Scientist: The target is a NarL/FixJ family DNA-binding response regulator from Nocardioides, possibly just one domain: MATATIPAQPIQLTRTPEPATVPGRREVKLTPREADVLTLLAMGRSNAEIAEELFVSICTVKSHVRRLLTKMNRRDRLQLVVTAYTSGFMGERAVAPRPQHACHCAA

The starting design is a 77-residue minibinder: SKLSKEEMKKIINEVITKAIKEAGGSKRKKPILEVLKKNMINELEDEDSDDSMVEKFSKAKEFKKYIKETIKEALSN

Where do they meet?

Colleague: All structures and binding changes here are computed predictions, not measurements. Binder helix 2 lies across the target's L41 to S46 stretch and a hydrophobic patch of L78, V81 and Y85. The following binder loop forms salt bridges with target K62, R66 and D76, while helix 3 reaches target D76, L78 and V82. Each trial mutates the parent, meaning the best design so far.

Scientist: What happens with P31H in helix 2 and K56R in the loop?

Colleague: The pair ranks higher and becomes the parent. Proline has no consistent partner, whereas histidine hydrogen-bonds to target Y85 and rests against Y85 and V95. Arginine preserves lysine's salt bridge to target D76. The histidine contacts may explain the gain, but neither mutation is tested alone.

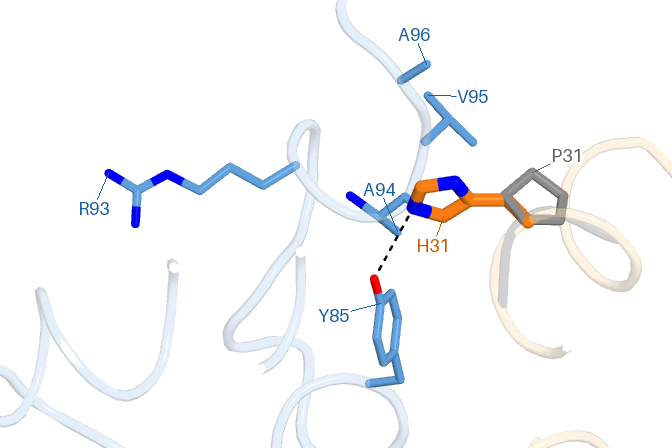
P31H near target Y85 and V95, with the old side chain gray, the new one orange and target residues blue. Each close-up shows one of several predicted models, with close polar atoms joined by dashes; some don't hold up in repeat predictions, and the text doesn't count them.

Scientist: What about R56E, with E69A in helix 3?

Colleague: That is predicted to destabilize the complex, so the parent stays. Reversing the charge at 56 removes the bridge to target D76, a plausible cause, and binder N42 loses its hydrogen bond to the target G44 backbone. Position 69 makes no lasting contact either way.

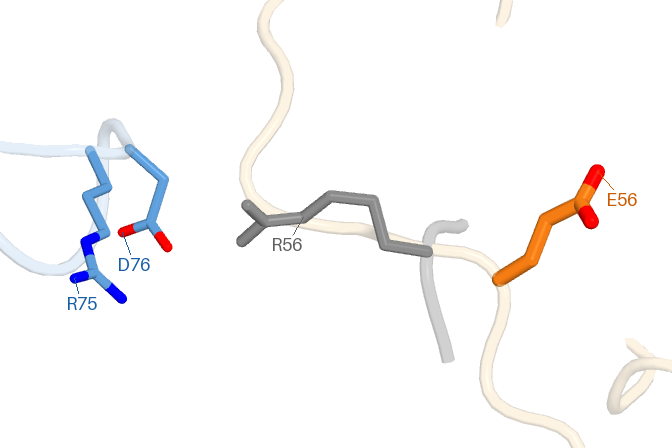
R56E beside target R75 and D76.

Scientist: And N39E in helix 2, with D46N in the loop?

Colleague: This scores below the parent. Binder N39 hydrogen-bonds to target R77 and the L41 backbone; glutamate trades those bonds for a salt bridge to R77. Unlike asparagine, it cannot donate a side-chain hydrogen bond. Neutralizing position 46 also removes a bridge to target K62, so either mutation could be responsible.

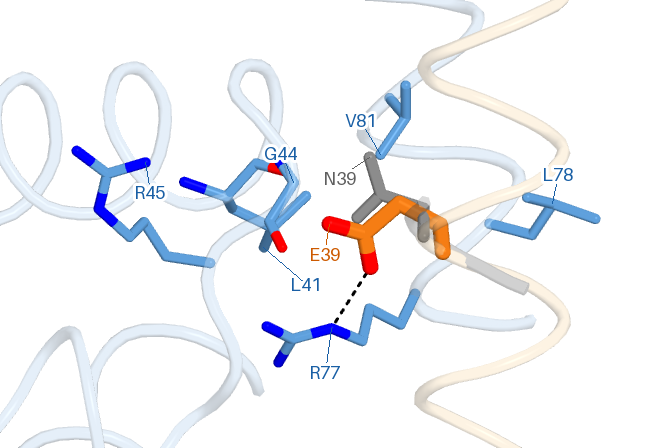
N39E among target L41, G44, R77 and V81.

Scientist: How do M40A and N42H, both in helix 2, fare?

Colleague: The design is predicted to bind more tightly, and both carry forward. Alanine still touches target L78. Histidine keeps asparagine's bond to the target G44 backbone and its contact with S46, while also reaching R77. That extra packing may outweigh two losses: binder D50's bridge to target R66, and binder Y66's contact with target L78.

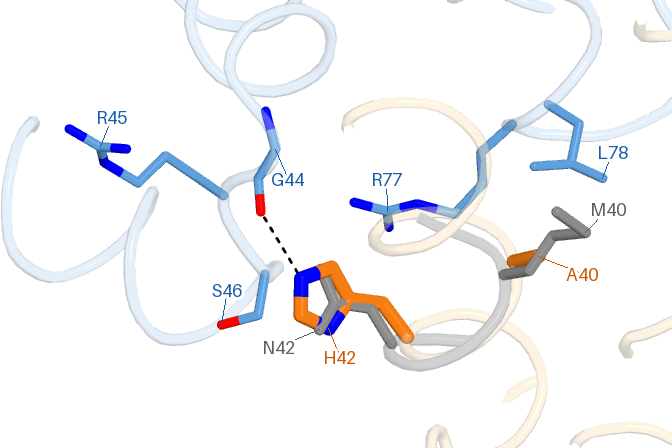
N42H and M40A with target G44, S46, R77 and L78.

Scientist: Suppose K38T in helix 2 comes with A74M in helix 3?

Colleague: It ranks lower. Threonine still meets target G44, and methionine lies against target V81, V82 and Y85, where alanine only grazes the surface. However, binder H31 loses its bond to Y85, and binder V35 and L36 lose target M43 and V81, respectively. The larger residue perhaps crowds helix 2.

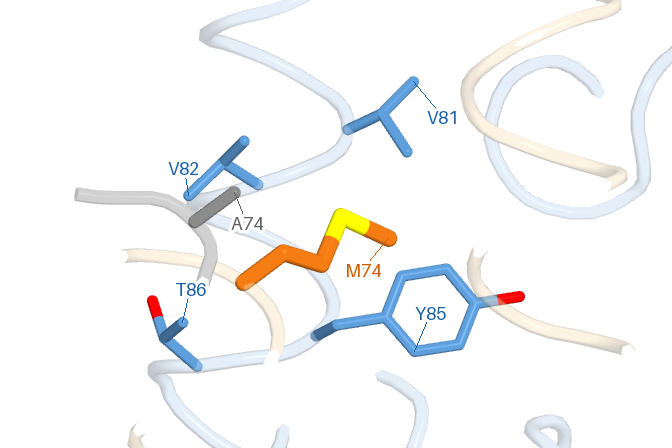
A74M near target V81, V82, Y85 and T86.

Scientist: What if N39E is paired with L36G, a helical turn away?

Colleague: Weaker binding is predicted. Glutamate bridges to target R77 and bonds to the G44 and R45 backbone, but the L41 bond is again missing. Glycine gives up leucine's packing against target V81 and tends to loosen helices, which could add to the cost.

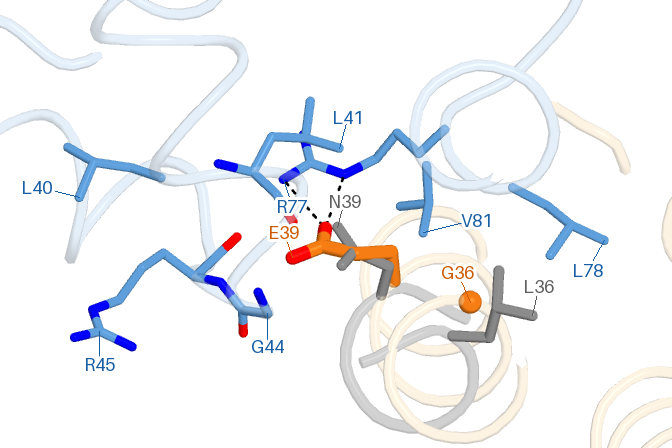
N39E and L36G with target L41, G44, R45, R77 and V81.

Scientist: What do V35F and N39F do in that helix?

Colleague: They are predicted to be severely damaging. Both rings find target contacts, including G44 and V81, but the binder shifts position. Position 39 loses its hydrogen bonds to target L41 and R77, and binder H31 and H42 lose theirs too. This suggests the rings are too bulky for the original fit.

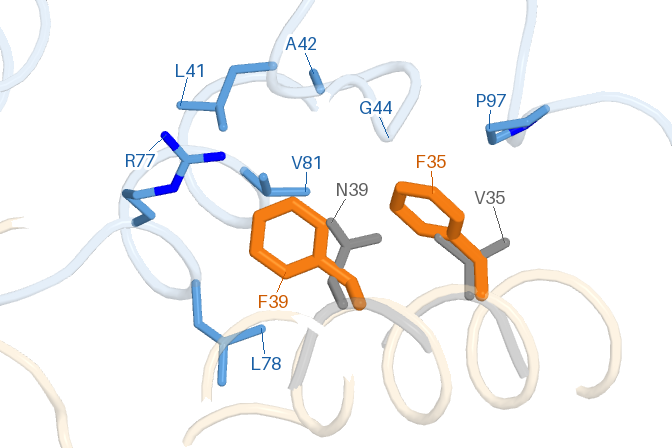
N39F and V35F near target L41, A42, G44, R77 and V81.

Scientist: How about H31L, with M53L in the loop?

Colleague: The ranking is about level, and the parent stays. Leucine 31 only brushes target Y85, without a hydrogen bond, and leucine 53 retains little of methionine's contact with target L78. Binder D46 also loses its bridge to target K62. The contacts don't explain why these losses cost so little.

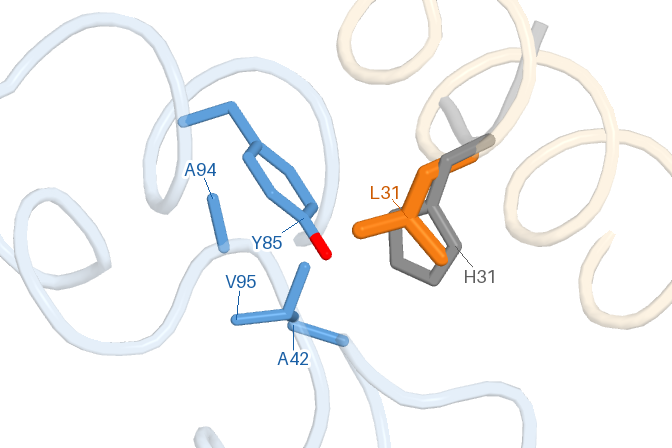
H31L near target A42, Y85 and V95.

Scientist: And L36M with A40M?

Colleague: They are predicted to be tolerated, with no advantage, so neither is kept. Position 36 exchanges target V81 for L78, and position 40 touches L78 as before. This hydrophobic patch apparently accepts more than one arrangement of nonpolar side chains.

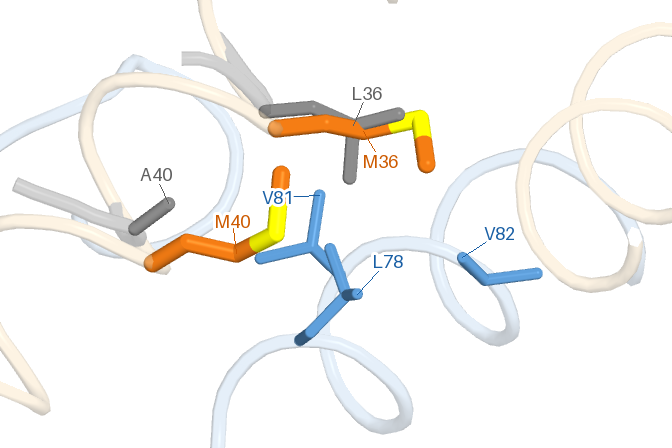
L36M and A40M beside target L78, V81 and V82.

Scientist: What follows from R28K in helix 2 and Y66R in helix 3?

Colleague: The variant scores below the parent. Position 28 loses only a glancing contact with target Y85. At 66, a salt bridge to target D76 replaces tyrosine's hydrogen bond, but binder R56 loses its own bridge there. The two arginines may compete for one carboxylate.

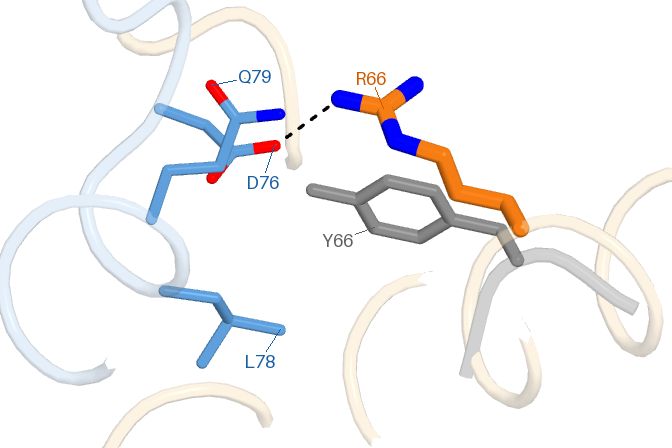
Y66R with target D76, L78 and Q79.

Scientist: What about A40E and H42L?

Colleague: Together they are predicted to destabilize the complex. Leucine keeps the contact with target S46, but loses histidine's G44 backbone bond and R77 packing. Glutamate still touches target L78, placing a charge against a nonpolar side chain. Either could hurt, despite a new bond from binder K38 to target G44.

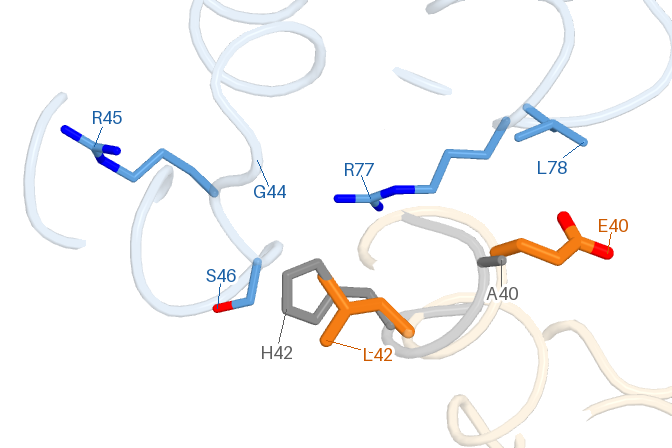
H42L and A40E near target G44, S46, R77 and L78.

Scientist: And the loop mutations D48I and S76D?

Colleague: They score about the same as the parent and aren't adopted. Isoleucine loses aspartate's bridge to target K62, and binder D46 loses its bridge as well. Binder position 76 gives up a faint contact with target T86. The K62 bridges seem to contribute little here.

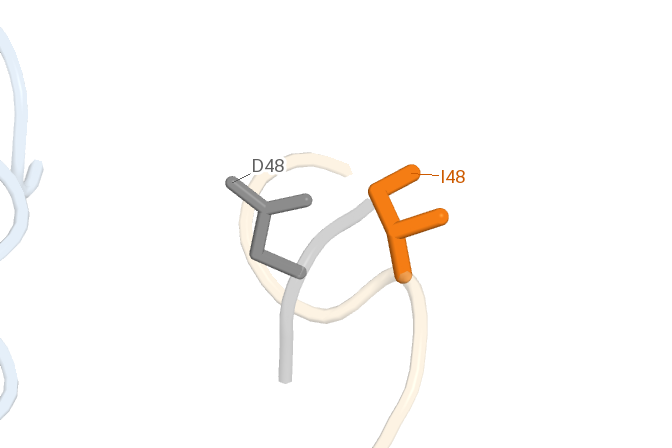
D48I, with no target residue close enough to be drawn.

Scientist: How does helix 3 respond to Y66L and E73R?

Colleague: That design is predicted to bind more weakly. Leucine lacks the hydroxyl for tyrosine's bond to target D76 and finds no steady partner. Position 73 still meets target V82, but its bridge to target R74 becomes an encounter between positive charges. Both changes plausibly contribute.

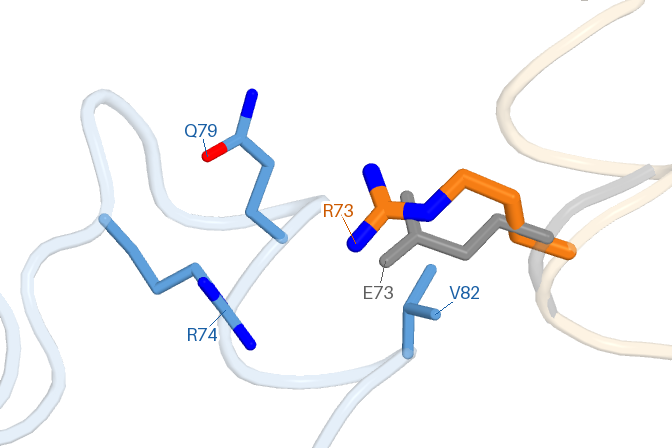
E73R near target R74, Q79 and V82.

Scientist: In helix 2, what about I32M and L36E?

Colleague: The pair ranks lower. Methionine rests against target Y85 as isoleucine does, though binder H31 loses its bond there. Glutamate keeps leucine's contact with target V81 and adds L78, but holding a charge against these hydrophobic residues is probably costly.

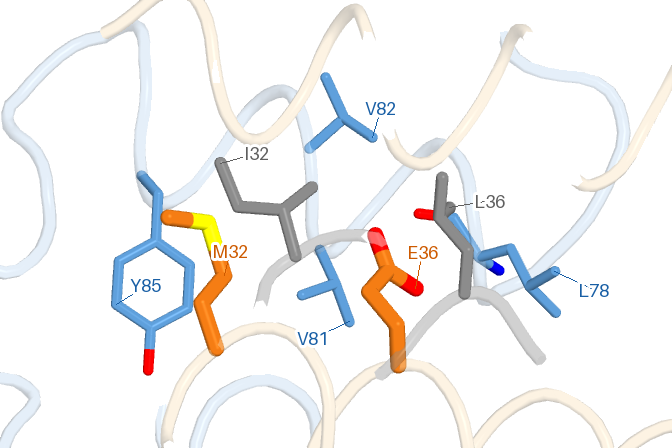
L36E and I32M with target L78, V81 and Y85.

Scientist: What if that helix takes R28F and A40W?

Colleague: Both together are predicted to be tolerated, leaving the parent in place. Phenylalanine settles against target Y85, which arginine hardly reaches, and tryptophan takes over alanine's contact with target L78. Binder L36 and N39 also gain L78 contacts. There seems to be room, but the added packing brings no clear benefit.

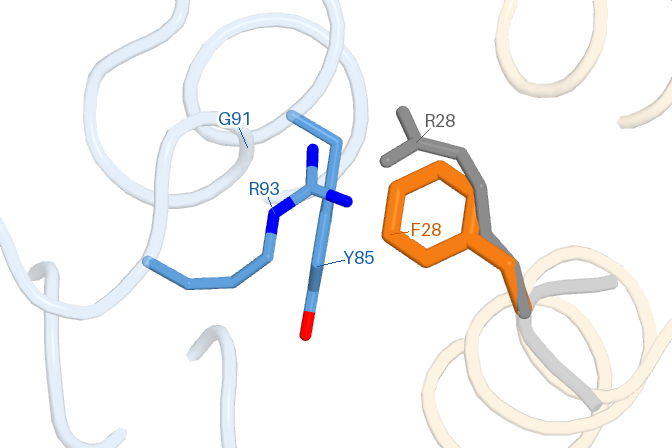
R28F near target Y85, G91 and R93.

Scientist: And M53T with R56D in the loop?

Colleague: This is predicted to be damaging. Threonine loses methionine's packing against target L78, and aspartate loses the bridge to target D76. Since the M53L variant weakens the L78 contact without penalty, the charge reversal is the likelier cause, though it isn't isolated.

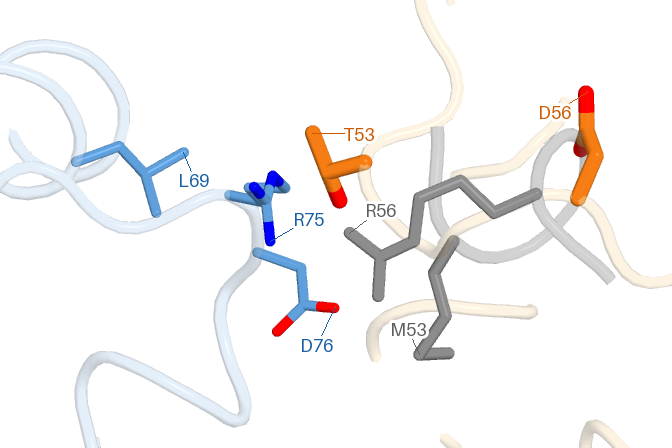
M53T and R56D beside target L69, R75 and D76.

Scientist: What comes of E45Y in helix 2 and E47P in the loop?

Colleague: They are predicted to stabilize the complex, and both join the parent. Neither glutamate has a consistent target contact, nor does tyrosine, and proline merely skims target K62. Nearby, though, binder D48 gains a hydrogen bond to target N47, packing against V65 and a backbone hydrogen bond with R66. Proline's rigidity might favor that loop shape, but tyrosine or the reduced negative charge could also matter.

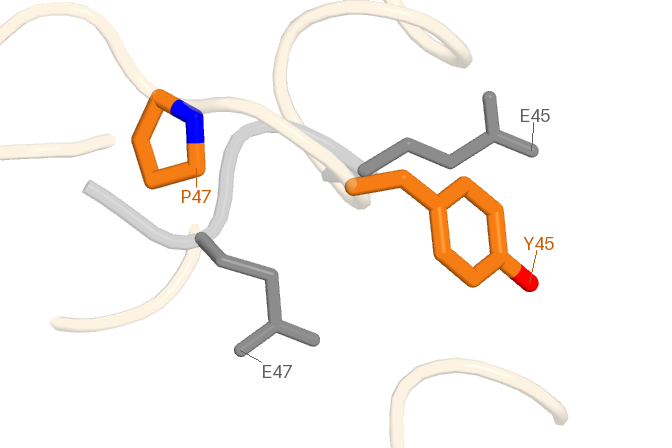
E47P and E45Y, with no target residue near enough to be drawn.

Scientist: How about E43M in helix 2, with R56E?

Colleague: It scores below the parent. Methionine keeps contact with target D76 and R77 and adds L78, but loses glutamate's bond to the R77 backbone. Position 56 switches its bridge from target D76 to R75, and binder D48 loses target V65 as its contacts rearrange. The new bridge apparently doesn't compensate.

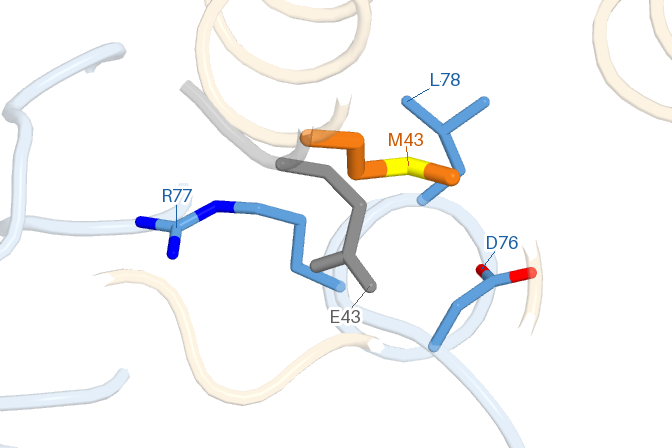
E43M with target D76, R77 and L78.

Scientist: Which design is best overall?

Colleague: The one carrying P31H, M40A, N42H, E45Y, E47P and K56R. It ranks far higher than the start, and its interface is predicted with confidence: SKLSKEEMKKIINEVITKAIKEAGGSKRKKHILEVLKKNAIHELYDPDSDDSMVERFSKAKEFKKYIKETIKEALSN

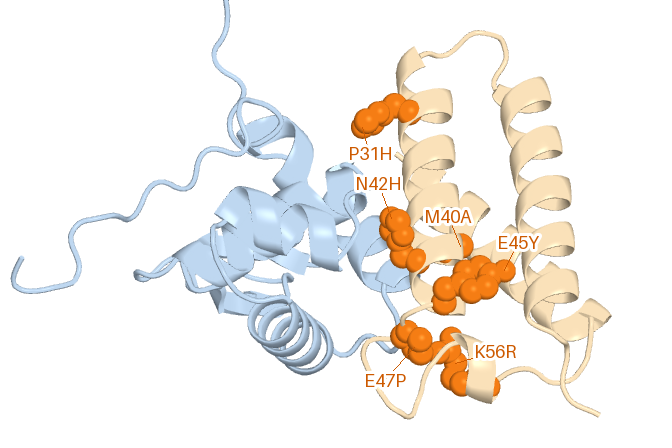
The final complex, with the target pale blue, the binder pale orange and side chains that differ from the start as orange spheres.

Scientist: So what does this target want from a binder?

Colleague: Mutations come in pairs here, so individual preferences are inferences. The predictions favor a helix 2 with nonpolar residues at 32, 35 and 36 against target Y85, M43 and V81, and with N39 and H42 hydrogen-bonding to the target backbone. Histidine suits position 31, though its bond seems dispensable, and position 40 accepts small or large nonpolar side chains.

They also favor binder E43 bonding to the target R77 backbone, a positive residue at 56 and tyrosine at 66 facing target D76, and an acid at 73 facing target R74. Binder Y45 and P47 may help by positioning the loop. The predictions argue against acids at binder positions 36, 39, 40 and 56, glycine at 36, arginine at 66 or 73, extra bulk at 74, and above all paired aromatic rings at 35 and 39.